Q: An aspartate on a strand, flanked by leucine and isoleucine, stands out at this site on NADP oxidoreductase from Liquorilactobacillus nagelii.

The target is: MKLGIIGAGKLGMVLGQLAQQAGYQVLIAGSGDPSRIELIVATLLPQAQSLTSAAVAQQADLVILALPLHRYRMLAAADFADKIVIDATNYWEPTDGPAADLLISGTSSSEMIQQQLKSSQVIKAFNHIGYHNLLDLAAPVGSSGRKSVALAGDQLAAKNQVATIINQMGFDPLDIGPLAAGKLLEPGSPAFGASVSRTKLQFLIQKYAVDSKTD

The starting nanobody is: EVKLVESGGGLVQPGGSLRLSCAASGGIFAVFVMGWYRQTPGKQRDLVADIDYSDTTNYGDSVKGRFTISRDNTKNTVYLQMNSLKPEDTAVYYCARAFKFVGLELRRENLYWGQGTQVTVSS

The predicted pose of the binder on its target:
């Protein structure tokens, strides 16, 4: 299986490393010409192939978005047609600018990406654990204290494939429901930044879903 | 804070009909399992019907075929249409809300409850 990663920052590189360790073939793109990331990719992901974003989207079996959130608007839906797309993005004001210019009140960022990529199956995952902890805490199935990655999406078959990827990459998957539930994983939520077991993650998300005003 | 406000209860003759409504506020209504439970004095609250975010419904055996649960996400409201009412349906009916993880059973301790509305079926 070929995993495409769009975004060659810290998160994208760590996800590439975990994917290679799990036995996936990695295709990776940064902004612009693939040559800009060729050295870092050769160093950190020696078996990965650097491509343009469009080529990654077209050639990969499944795509992970690890770019700055505001750049989702530049994605061409045709390049992602019929693909499963993992949304690992987060809003971050220093990079994305004022929230009022990008975010829609009451709508999760993953739902905005799904509207951009209408023929794709967008699944939110890998957004809520910091990249250092993703690399450092990945562990085999059955490991004591294994950490959990939550996922949200509207397509059960796609979520099952993403859950398999999460498990293979070293984390216990936790399906929290429809893509709208991805709002519960966004920056500012208790799950955001949590590197905890599946049971503890369930508690954090459950409490927040019941207690908060999440528009 | 979450509020669940039931309405539509009352006295009705056997064979009659009632429609219960539950207006919900707080949280993202569309992601919850919404349900109706009922309680007679000295007994636990029993499931009548629930409906998840995908409109998948589940009914208690004693009401299947007679009661219909539905939801309107634009009004943040869940409904229970009760037809062919029997004296055994007499109870306090509670609206309930829970966040439920996919593939896990709904647990009673995760339910948030309304105040209840009385339904009395009497000849």
């Amino acid at each position: 299986m070929k995993l495409g990663i769009i975004g060659a920052g810290k998160l994208g590189m760590v996800l590439g490393q975990l994917a290679q360790q799990a036995g996936y073939q990695v295709l990776i793109a940064g902004s612009g010409d693939p040559s800009r990331i060729e050295l870092i990719v050769a160093t950190l992901l020696p078996q990965a192939q650097s491509l343009t974003s469009a080529a990654v989207a077209q050639q990969a079996d499944l795509v992970i978005l690890a770019l700055p959130l505001h750049r989702y608007r530049m994605l061409a839906a045709a390049d992602f047609a019929d693909k499963i797309v993992i949304d690992a993005t987060n809003y971050w004001e220093p990079t994305d600018g004022p929230a009022a210019d990008l975010l829609i009140s009451g709508t999760s960022s993953s739902e905005m990406i799904q509207q951009q990529l209408k023929s794709s199956q967008v699944i939110k995952a890998f957004n809520h654990i910091g990249y250092h902890n993703l690399l450092d805490l990945a562990a085999p199935v059955g490991s004591s204290g294994r950490k959990s990655v939550a996922l949200a999406g509207d397509q059960l078959a796609a979520k099952n494939q993403v859950a398999t990827i999460i498990n293979q990459m070293g984390f216990d998957p936790l399906d929290i429901g429809p893509l709208a539930a991805g709002k519960l994983l966004e920056p500012g939520s208790p799950a955001f930044g949590a590197s905890v077991s599946r049971t503890k993650l369930q508690f954090l998300i459950q409490k927040y879903a019941v207690d908060s005003k999440t528009d | 804070e979450v509020k669940l406000v039931e309405s539509g209860g009352g006295l009705v003759q056997p064979g009659g009909s009632l429609r219960l409504s539950c207006a919900a506020s707080g949280g993202i209504f569309a992601v919850f399992v919404m349900g109706w439970y009922r309680q007679t004095p000295g007994k636990q609250r029993d499931l009548v019907a629930d409906i998840d975010y995908s409109d998948t419904t589940n009914y208690g055996d004693s009401v299947k075929g007679r009661f219909t649960i539905s939801r309107d996400n634009t009004k943040n409201t869940v409904y229970l249409q009760m037809n062919s009412l029997k004296p055994e349906d007499t109870a306090v009916y509670y609206c309930a809300r829970a966040f439920k993880f996919v593939g896990l059973e709904l647990r009673r301790e995760n339910l948030y409850w309304g105040q209840g509305t009385q339904v009395t079926v009497s000849s």

Numbering each chain sequentially, how do they meet?

A: That aspartate, target D175, meets the binder's CDR3 loop, which also lies against a helix carrying target I205 and A209. CDR1 and CDR2 touch nearby. All structures and binding effects here are computed, and confirming them would take experiments.

Q: If binder V102→R is made in CDR3, does predicted binding suffer?

A: Yes, it suffers. V102 rests against target D175, and their backbones share a hydrogen bond. Valine's branched shape may favor that extended pairing, though the arginine variant cannot be placed reliably.

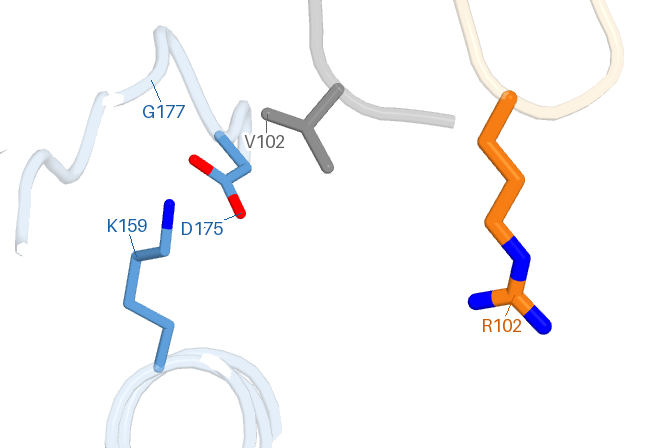
V102→R is overlaid on the earlier pose, with the old side chain gray, the new one orange, and target K159, D175 and G177 blue. Throughout, dashed lines are the polar contacts of just the one model drawn; the description keeps to bonds found in a majority of the models.

Q: Tell me if F99→A in CDR3 compromises binding.

A: Yes, predicted binding is severely compromised. F99 sits against target I176, L184, I205 and A209. No convincing complex emerges with alanine, whose methyl group is probably too small to cover this nonpolar patch.

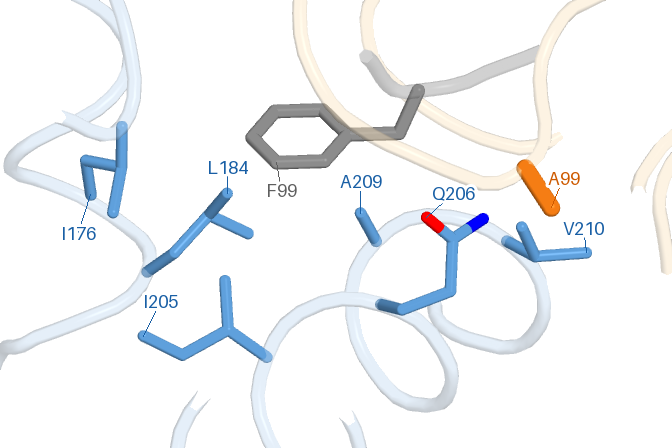
F99→A is overlaid on the earlier pose near target I176, L184, I205 and A209.

Q: Do V102→N and L104→Y together in CDR3 hurt binding?

A: Yes, they are predicted to hurt it badly. Valine pairs with target D175, while L104 only grazes target Q202. The new contacts are uncertain, and this variant cannot separate the two changes.

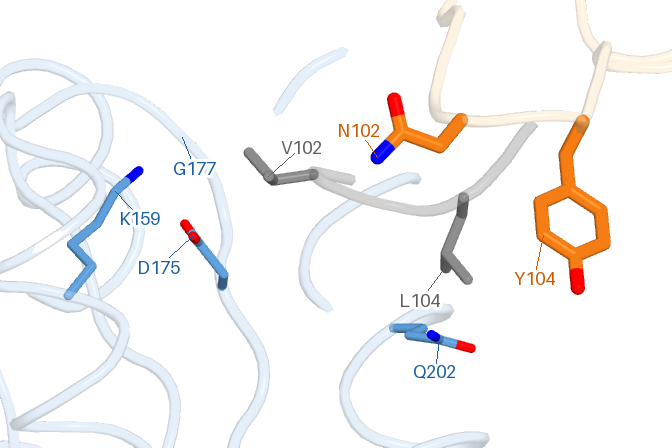
V102→N and L104→Y are overlaid on the earlier pose near target D175 and Q202.

Q: Does the CDR1 variant F32→L retain less predicted affinity than the current lead?

A: Yes, far less. F32 lies against target A209. Leucine leaves the docking unresolved; although also nonpolar, it may cover that small alanine less well than a flat ring.

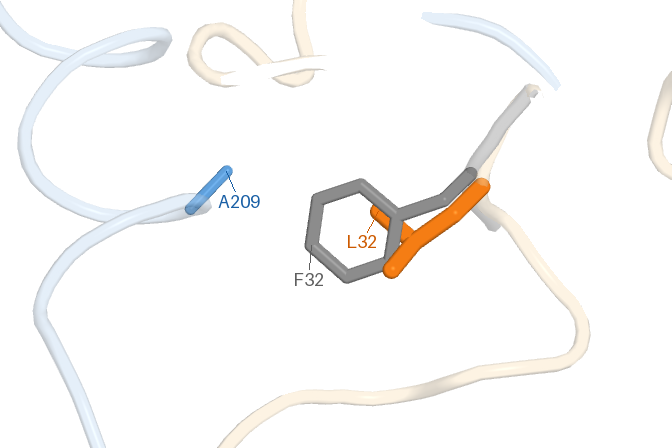
F32→L is overlaid on the earlier pose beside target A209.

Q: With I28→E in CDR1, would binding suffer?

A: Yes, it is expected to. I28 leans on target K183. Glutamate could in principle pair with lysine, but no dependable arrangement appears, suggesting that contact with the lysine's hydrocarbon stem matters more.

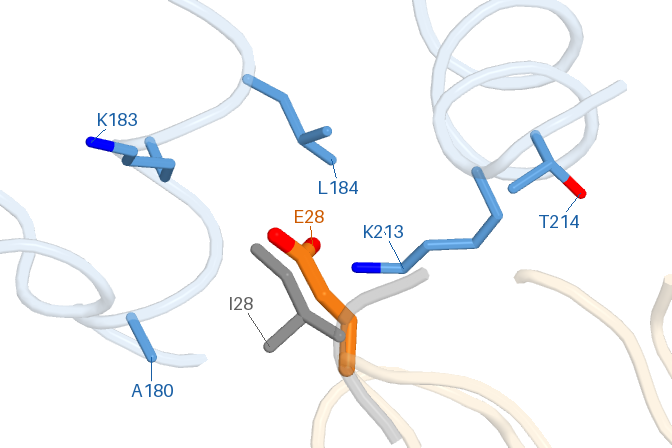
I28→E is shown with target A180, K183 and L184.

Q: Tell me if S54→R in CDR2 compromises binding.

A: Yes, modelled binding drops sharply. S54 has no persistent target contact and the variant has no trustworthy placement, so contacts don't explain the loss.

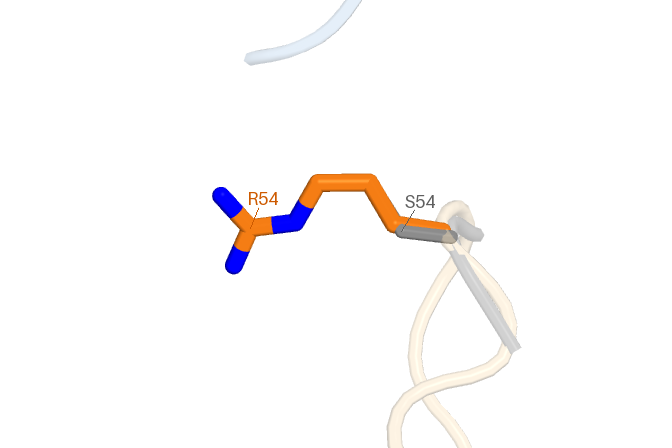
S54→R is overlaid on the earlier pose, with no target residue close enough to draw.

Q: Does F101→L in CDR3 hurt binding?

A: Yes, greatly, by prediction. F101 bridges target L174 and I176 on one side and the helix residues Q202, I205 and Q206 on the other. Leucine's contacts are unresolved, but it is plausibly too small to span that gap.

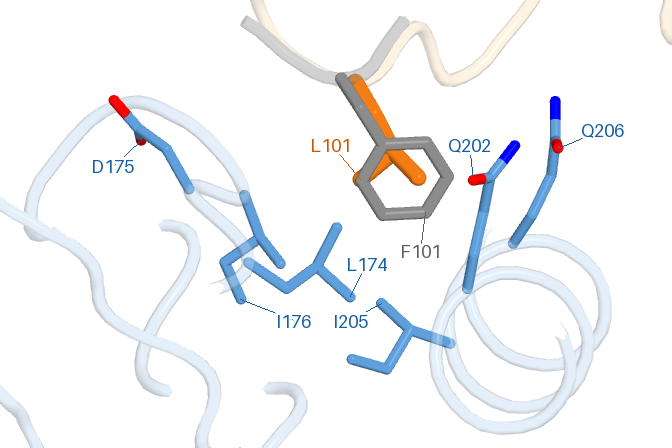
F101→L is shown among target L174, I176, Q202, I205 and Q206.

Q: Does the F99→Y variant retain less affinity than the current lead?

A: Yes, much less is predicted, with no reliable docking. Tyrosine keeps the ring but adds a hydroxyl, which may be too bulky or polar for the patch around target L184 and I205.

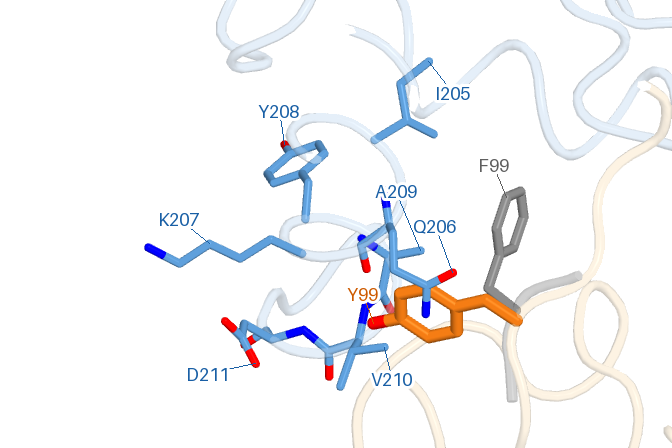
F99→Y is overlaid on the earlier pose near target I205, Q206 and A209.

Q: If V102→N is made alone, would binding suffer?

A: Yes, predicted binding suffers heavily, even without L104→Y. Asparagine's placement is uncertain. Like arginine, it is polar and lacks valine's branching next to the backbone, so it may support the pairing with target D175 poorly.

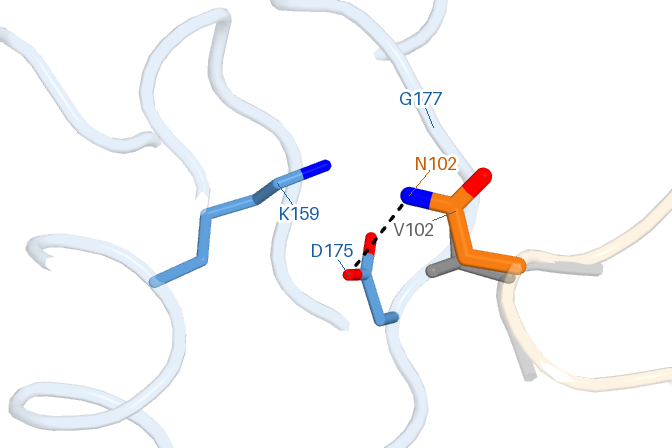
V102→N is shown with target K159, D175 and G177.

Q: Tell me if Y53→F in CDR2, together with V102→Y, compromises binding.

A: Yes, the computed loss is large. Y53 rests on the target loop at G177 and P178, and V102 on target D175. One change removes a hydroxyl and the other adds bulk; with no settled complex, either could be responsible.

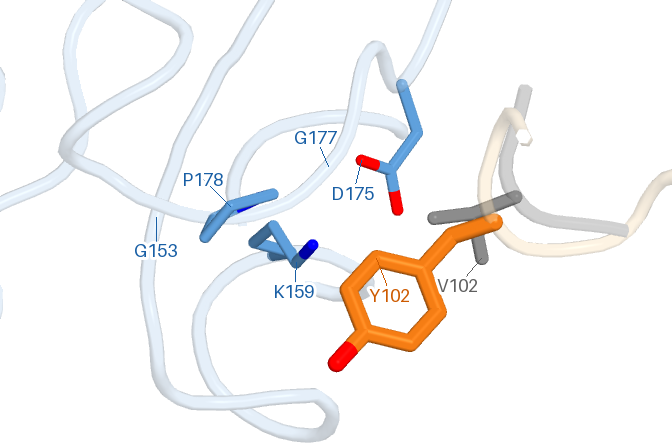
V102→Y is shown with target K159, D175, G177 and P178.

Q: Do Y53→E and F99→N hurt binding?

A: Yes, modelled binding falls steeply, and the docking is unclear. Polar groups replace the rings against target P178 and around target I205. Lost nonpolar contact is a likely cause, though each change's share is unknown.

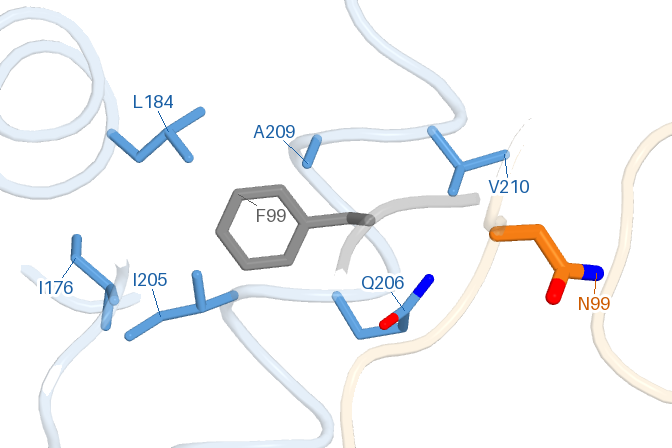
F99→N is overlaid on the earlier pose near target I176, L184, I205 and A209.

Q: Does the CDR3 variant N110→D retain less predicted affinity than the current lead?

A: No, it holds more and becomes the current lead. Aspartate adds negative charge at similar size, but both residues merely brush target Q206, so contacts don't account for the gain.

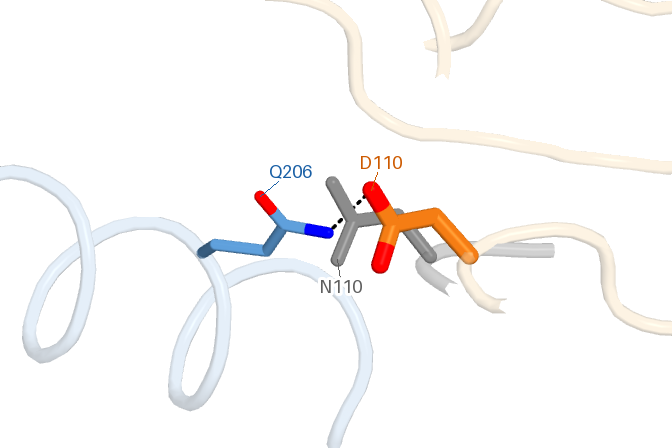
N110→D is shown beside target Q206.

Q: If G27→T and F32→W are added in CDR1, would binding suffer?

A: Yes, a large loss is predicted. G27 skims target A209, S212 and T214, while F32 sits against target A209 and V210. The larger replacements might crowd this helix, but their placement is uncertain and neither is isolated.

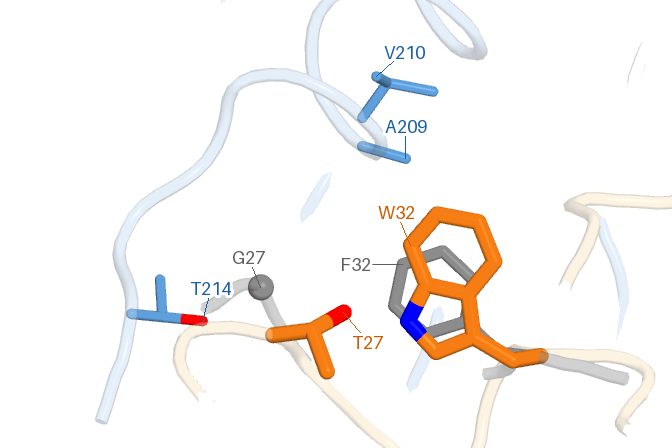
G27→T and F32→W are shown with target A209, V210 and T214.

Q: Tell me if V31→I in CDR1, with L104→E in CDR3, compromises binding.

A: It doesn't; the pair strengthens predicted binding and joins N110→D in the current lead. The larger I31 keeps valine's contacts with target A180 and A181. E104 hydrogen-bonds to target Q202, which leucine hardly reaches, and binder G27 gains a backbone hydrogen bond with target S212. Glutamate suits glutamine's amide, but either change could supply the gain.

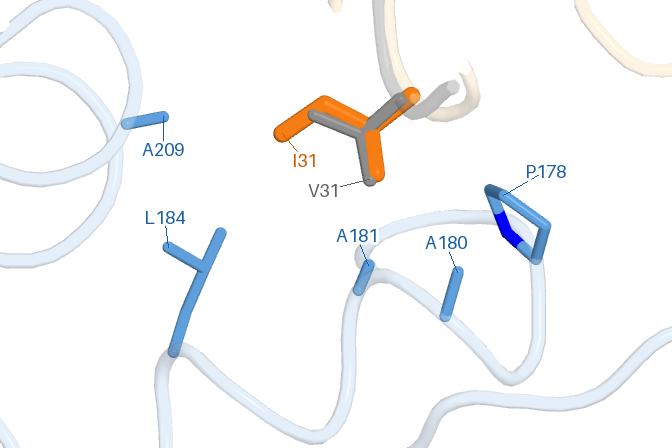
V31→I is shown with target P178, A180, A181 and L184.

Q: Does D55→G in CDR2 hurt binding?

A: No, it is predicted to help, and it joins the current lead. Neither residue holds a steady target contact, and the bond between binder G27 and target S212 disappears, so contacts leave the improvement unexplained.

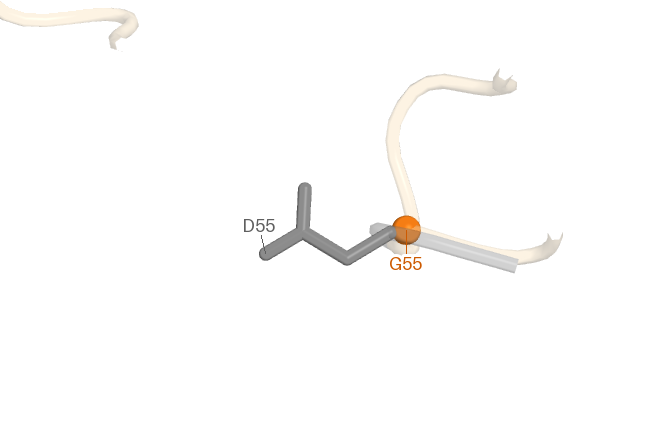
D55→G is shown, with no target residue close enough to draw.

Q: On this background, does F99→Y retain less affinity than the current lead?

A: Yes, again far less in the prediction. F99 here touches target L184, I205, Q206 and A209, while tyrosine yields no credible complex. The repeat suggests that this patch accommodates a hydroxyl poorly.

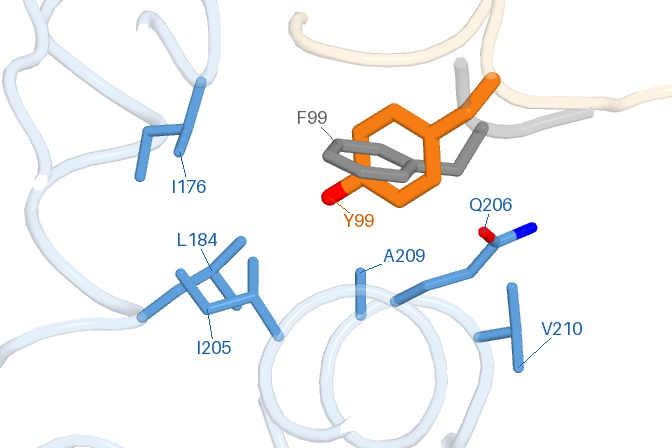
F99→Y is overlaid on the earlier pose near target L184, I205, Q206 and A209.

Q: If I28→L is made, would binding suffer?

A: Yes, modelled binding weakens, so isoleucine stays. Leucine still meets target K183, and binder I31 gains contact with target P178 and L184. However, binder E1 loses its hydrogen bond to target S212, and binder F32 and R97 lose their hold on target V210. The different branching may shift the binder away from that helix.

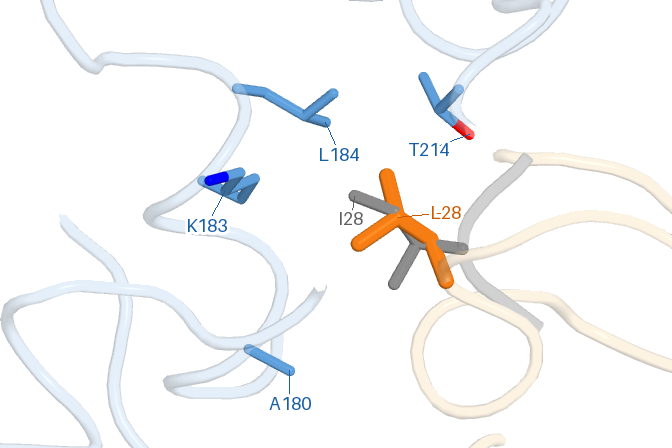
I28→L is shown with target A180, K183, L184 and T214.

Q: Which design ranks best overall?

A: The one carrying V31→I, D55→G, L104→E and N110→D. It is predicted to bind far better than the start, with a confidently modelled interface.

Its sequence is: EVKLVESGGGLVQPGGSLRLSCAASGGIFAIFVMGWYRQTPGKQRDLVADIDYSGTTNYGDSVKGRFTISRDNTKNTVYLQMNSLKPEDTAVYYCARAFKFVGEELRREDLYWGQGTQVTVSS

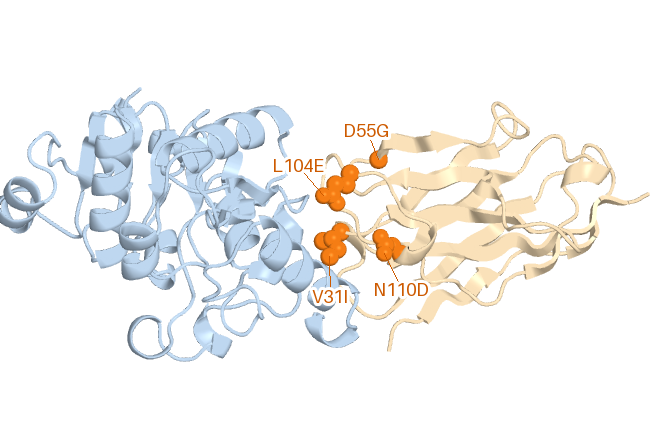
The final complex shows the target in pale blue and the binder in pale orange, with V31→I, D55→G, L104→E and N110→D as orange spheres.

Q: What does this target want from a binder?

A: The predictions favor phenylalanines against its nonpolar surface: binder F99 on target L184, I205 and A209, F101 between target L174, I176 and the helix, and F32 on target A209 and V210. Around them, they favor branched nonpolar side chains, with I28 on target K183 and V102 on target D175. The best design also places I31 on target A180 and A181, and the Y53 ring on target G177 and P178.

Hydrogen bonds complete the modelled interface, from binder E104 to target Q202, binder R97 to the backbone of target V210, and the backbone of binder framework residue E1 to target S212. Binder D110 and G55 are favored without a clear contact explanation.

On the binder, the predictions argue against shrinking those phenylalanines, adding a hydroxyl at 99, putting arginine or asparagine at 102, or introducing arginine at 54. At 28, both glutamate and leucine fall short, so shape appears to matter alongside nonpolar character.